A minibinder against a Luteimonas condensation domain-containing protein

The starting design was a helical minibinder of 72 residues that lay against its target, a condensation domain-containing protein from Luteimonas, mainly through its first and third helices.

Target: MPAGERGRTRDLQRALRGYLSRHPGAADGIAGIRLWWLPAHLQGVGDRELRGALDDLVGRHEMQRTALIDGSELYASLATVAPVLHRHAQVRPTHH

Starting binder: SETRRAERLLARLVKRNAEVAEARKRDPKKVKPLLKKLEADAERFLAAGGEPELVKGIFGNSLETYLERLAQ

A model of the two together, with the target as the first chain:
Amino acid sequence: MPAGERGRTRDLQRALRGYLSRHPGAADGIAGIRLWWLPAHLQGVGDRELRGALDDLVGRHEMQRTALIDGSELYASLATVAPVLHRHAQVRPTHH
Amino acid sequence: SETRRAERLLARLVKRNAEVAEARKRDPKKVKPLLKKLEADAERFLAAGGEPELVKGIFGNSLETYLERLAQ
């Protein structure tokens, strides 16, 4: 594995972990994370590379991910209350 | 319908938050009007039953970051 890519992934994840430490309830999409969470020198990484770093943190159980209705993804701190917009089993009383 | 409305508003909130970030970099004069729209979207999300801590997690962090940079 190229050392430069592994080093940049490590730098991304260090920045992400740092932000989550300072902002324990943080949540955002890829664009917001790039622009709000990352320092300027890391904001130039591509979406695939940033998504890869985020998905690795999700797989390590350091972050969570959920799908939004528009097909995009929300990445969040584990401390964030995920929007449990529950789809209840439909129980329809039909009296009346 | 309230659940589905809350879901749509959440996606809008995330998108608006990214627009604020982009405006900060490219057109700072638009940041204040966009923040007001983001606040309105957050209020609509809450009225539809959206979780308040999620609003804080998205909008509150962006607003905090913006205000910190203004204070310098």

All structures and effects of edits described here were computed, not measured.

The binder's first helix ran past the target's L68, I69 and D70 and continued to L35 and W36, with binder N17 hydrogen-bonding to target D28 along the way. The third helix met the target loop containing H23 and A27, and also reached W36. Each trial edited the baseline, meaning the best design so far, which was initially the starting design.

In trial 1, carrying R8Q, the binder was predicted to bind about as well as the baseline. Glutamine rested against the target's I69 in the first helix's contact patch, just as arginine had. The contact therefore seemed not to need a positive charge.

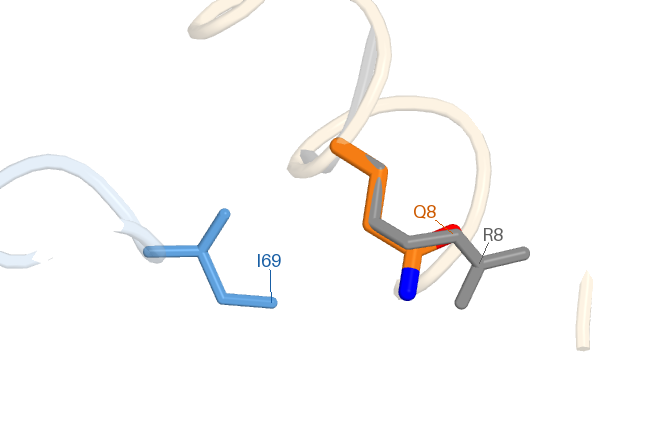
R8Q beside target I69, with the old side chain in gray, the new one in orange and target residues in blue. Throughout, dashed lines are the polar contacts of just the one model drawn; a bond that most other predictions lack is treated as absent in the text.

Trial 2 introduced E7Y, and predicted binding held steady. The first-helix glutamate had touched target I69 and L85, whereas tyrosine touched I69, P83 and V84. Binder G49 and E51 also gained backbone hydrogen bonds to target L85 and P83, but these additions brought no net benefit.

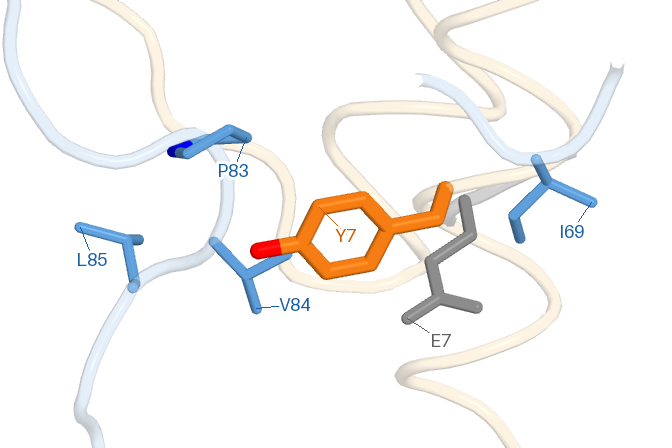
E7Y with target I69, P83, V84 and L85.

In trial 3, the modeled complex suggested that E7A did not change binding relative to the baseline. Alanine kept the contact with target I69 and lost L85, while binder L10 and F45 picked up target H88. The long acidic side chain appeared dispensable.

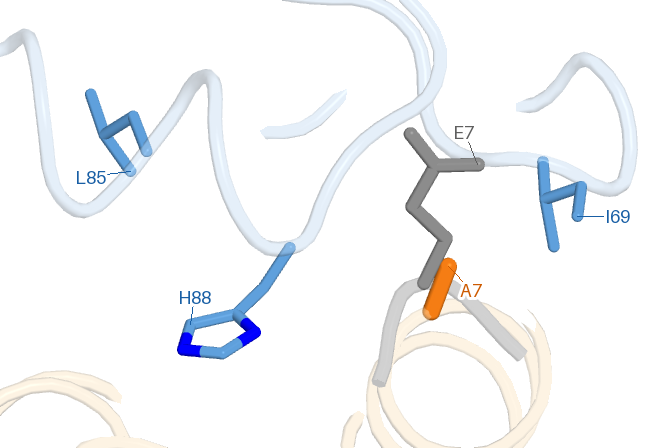
E7A with target I69, L85 and H88.

The A21F variant of trial 4 was expected to bind far less tightly than the baseline. Alanine, on the first helix, had nestled against target L35 and W36. Phenylalanine met R34 and L35 instead, and binder N17 and V20 also lost their hold on W36. The ring probably took up too much room for the helix to lie close.

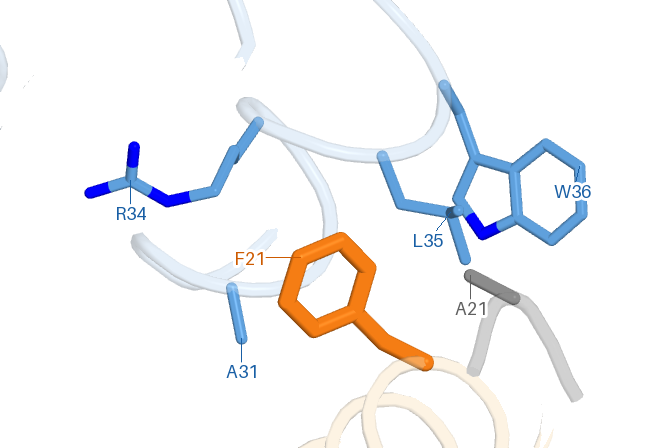
A21F with target A31, R34, L35 and W36.

In trial 5, the predicted effect of E64F on affinity was detrimental. This third-helix glutamate had only grazed target H23, and phenylalanine found no lasting partner. Binder N61 lost its packing against H23, and K25 against target L35. A hydrophobic ring with nothing to cover may have been a poor substitute for a charged group.

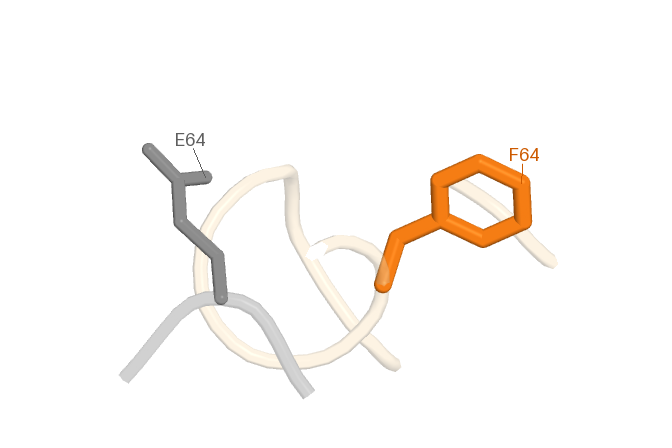
E64F, with the old binder laid onto the new pose and no target residue near enough to draw.

Carrying E64V in trial 6, the binder was weaker than the baseline in predicted binding. Valine also made no stable target contact, and neighboring T65 came away from target W36. Both substitutions suggested a preference for a polar, helix-friendly residue here, although direct contacts did not explain it.

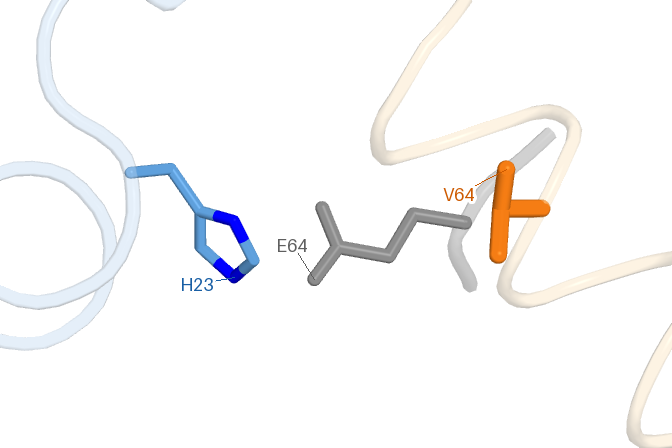
E64V near target H23.

Trial 7 made the edit N17Y, and predicted binding deteriorated sharply. Asparagine had hydrogen-bonded to target D28 and, through its backbone, to W36. Tyrosine kept the backbone bond and leaned against both residues, but lost the bond to D28. Added surface apparently could not replace a small, well-placed hydrogen-bond donor.

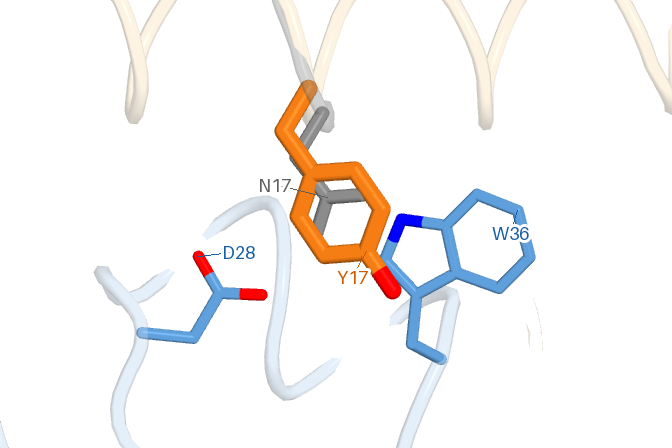
N17Y with target D28 and W36.

In trial 8, the modeled complex suggested that A11Y left binding about where the baseline had it. The first-helix alanine had touched target D70, and tyrosine spread across L68, I69 and D70. There was evidently room for a large neutral residue, but little reward for it.

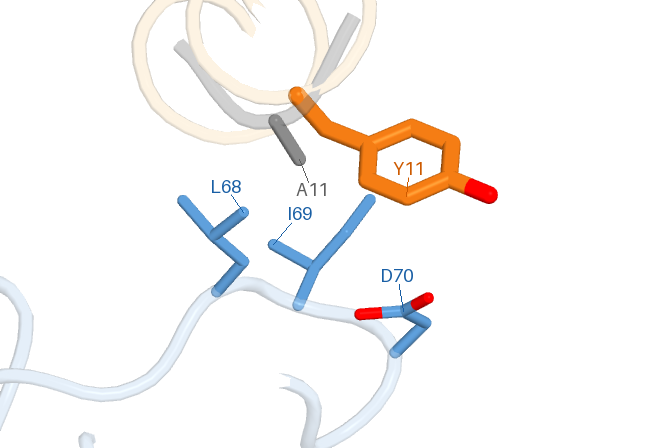
A11Y with target L68, I69 and D70.

The I58R variant of trial 9 was expected to bind much more weakly than the baseline. Isoleucine, on the third helix, had sat against target A27. Arginine formed a salt bridge with target D28 and touched W36, but the pose shifted, and binder N17 and A21 lost contacts with W36. The charge pair probably cost more in fit than it returned.

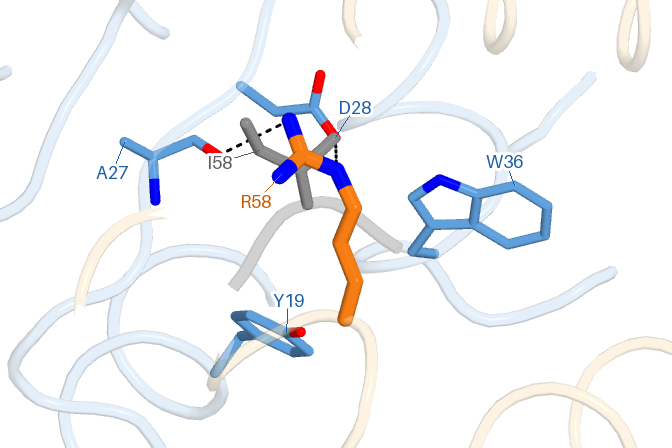
I58R with target Y19, A27, D28 and W36, the old binder laid onto the new pose.

In trial 10, N61Q had essentially no predicted effect on affinity. The third-helix asparagine had both touched and hydrogen-bonded to target H23, while the longer glutamine held no consistent contact. That bond thus seemed to contribute little.

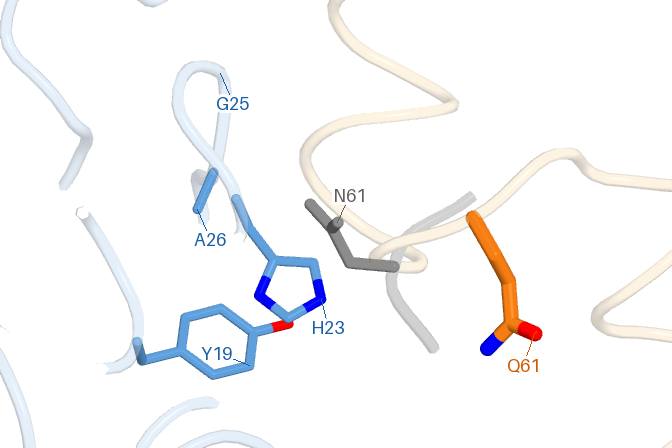
N61Q with target Y19, H23, G25 and A26.

Carrying A11E in trial 11, the binder was severely impaired in predicted binding. Glutamate kept alanine's contact with target D70, added I69 and hydrogen-bonded to the D70 backbone, and binder K15 gained a salt bridge to D70. However, the edit also put two negative charges close together. Since the larger tyrosine had been tolerated, repulsion from D70 was a likelier cause than size.

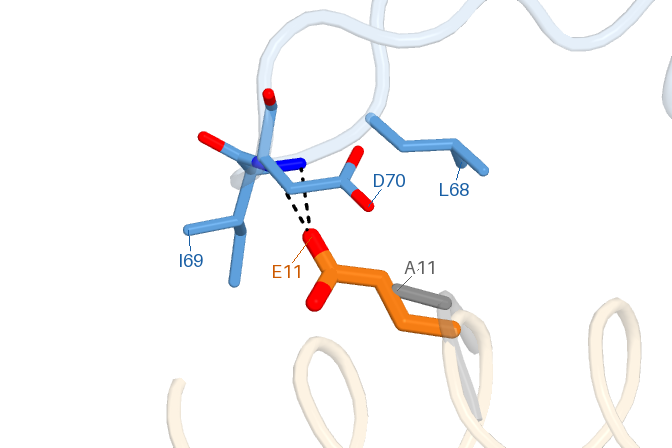
A11E with target L68, I69 and D70.

Trial 12 introduced A21V, and predicted binding fell far below the baseline. Valine kept alanine's contact with target L35 but not with W36. The pose moved, and binder N17 and V20 again lost their W36 contacts. Together with the phenylalanine result, this suggested that even a modest increase in bulk was too much here.

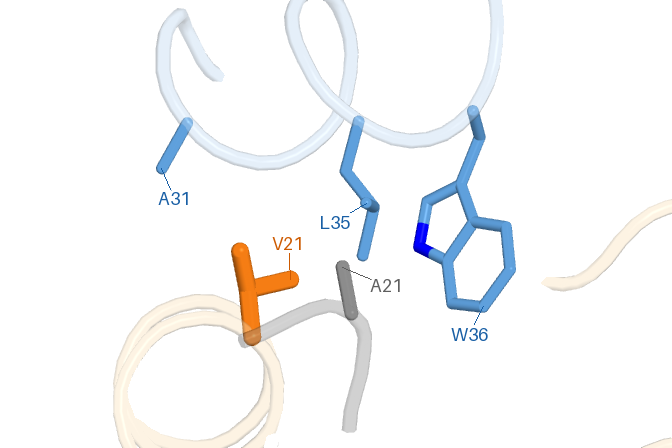
A21V with target A31, L35 and W36.

In trial 13, the modeled complex suggested that V20W tightened binding, and this variant became the baseline. Valine had already touched target W36 from the first helix, and tryptophan kept that partner, although binder R24 lost its packing there and K25 left target L35. The broad indole ring plausibly covered W36 better. Position 20 thus accepted bulk that its neighbor, position 21, had not.

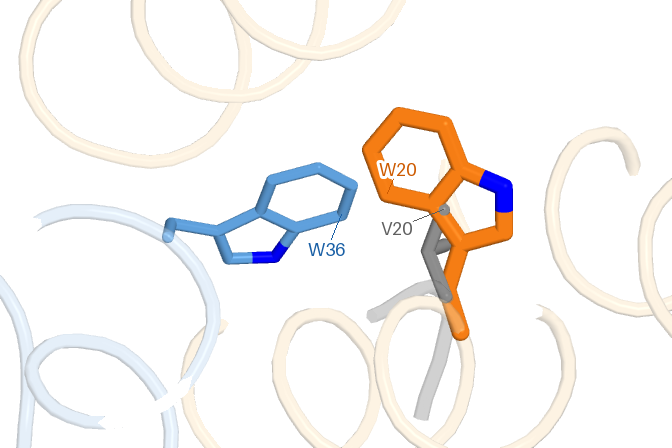
V20W against target W36.

The G57V variant of trial 14 was expected to bind far less tightly than this new baseline. Glycine, on the third helix, had made a backbone-to-backbone hydrogen bond with target A27. Valine lost it and pressed against G25 and A26. Its branched side chain probably kept the two backbones apart.

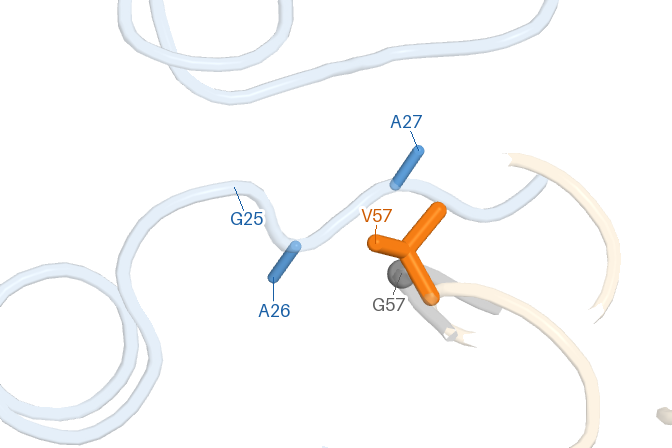
G57V with target G25, A26 and A27.

In trial 15, the predicted effect of E7R on affinity was beneficial, and the edit joined V20W in the baseline. Arginine touched target I69 as glutamate had, and binder T65, on the other contacting helix, gained a hydrogen bond to target Y19. The local contacts did not explain the gain. Removing the acid with alanine or tyrosine had not helped the earlier baseline, so the positive charge may have mattered.

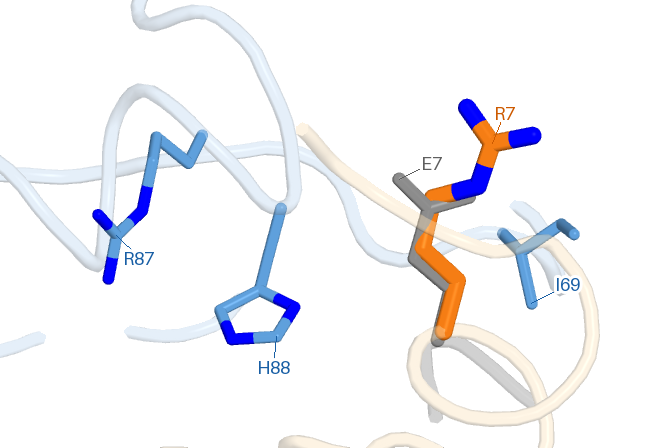
E7R with target I69, R87 and H88.

Carrying N17M in trial 16, the binder was predicted to be far weaker than the baseline. No reliable pose emerged, so the new contacts could not be read. Methionine's side chain cannot donate the hydrogen bond that asparagine gave target D28, which was a plausible cause.

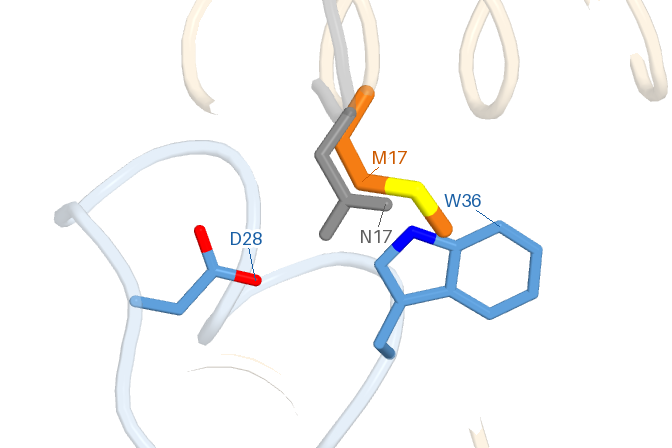
N17M with target D28 and W36, the variant laid onto the earlier design's pose.

Trial 17 made the edit N17D, and predicted binding dropped steeply. Again the binder could not be placed with confidence. Aspartate is nearly the shape of asparagine, but would offer target D28 a like charge instead of a donor. All three replacements pointed to the importance of the amide.

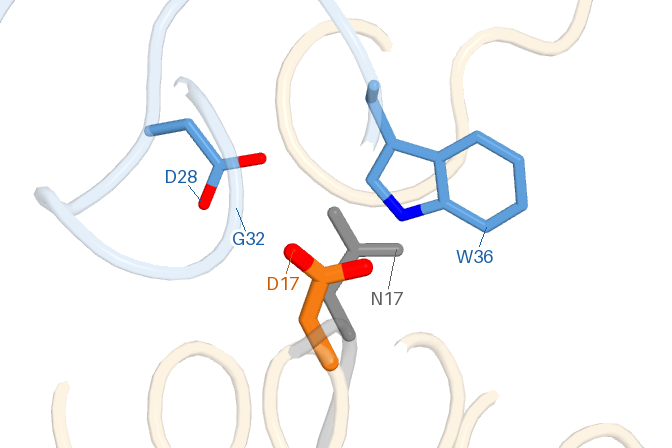
N17D with target D28, G32 and W36, the variant laid onto the earlier design's pose.

In trial 18, the modeled complex suggested that E2R made little difference to binding, and the baseline was retained. Neither residue, in the binder's opening loop, held a contact with the target, so the charge reversal probably had little to act on.

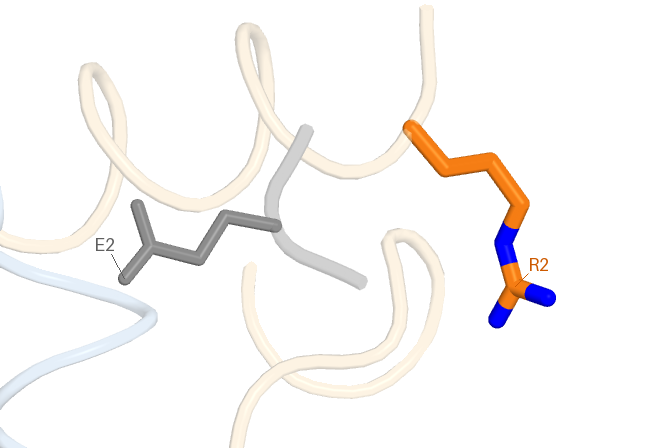
E2R, with the old binder laid onto the new pose and no target residue near enough to draw.

The best design overall was E7R/V20W. Its interface was modeled with confidence, and its predicted binding was far better than that of the starting design.

Final binder: SETRRARRLLARLVKRNAEWAEARKRDPKKVKPLLKKLEADAERFLAAGGEPELVKGIFGNSLETYLERLAQ

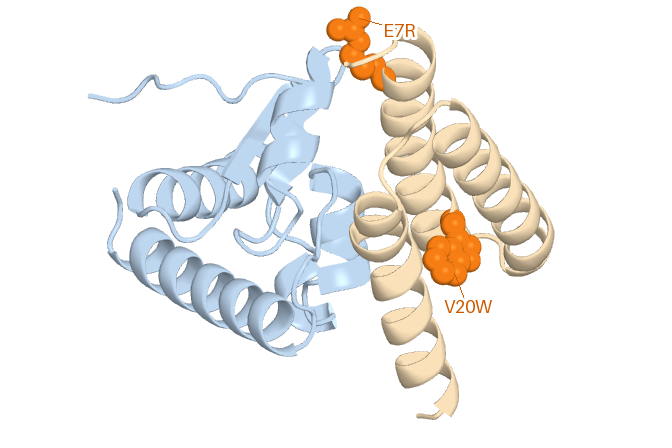
The final complex, with the target in pale blue, the binder in pale orange and the side chains changed by E7R/V20W as orange spheres.

The predictions favored a binder built around the target's W36 and its A27 and D28 loop. In the final model, W36 was surrounded by binder W20, A21, R24, S62, T65 and Y66, with hydrogen bonds from N17 and R69. On the binder, the preferred residues were a large aromatic at 20, a small alanine at 21, asparagine at 17 to bond with target D28, glycine at 57 to admit the target backbone, and hydrophobic isoleucine at 58 against target A27.

The patch around target I69 was more forgiving, with arginine favored at binder position 7 and neutral alternatives tolerated at 8 and 11. The predictions argued against acids facing target D28 or D70, extra bulk at binder 21 or 57, hydrophobic replacements at 64, and a salt bridge from 58 gained at the expense of the fit around W36.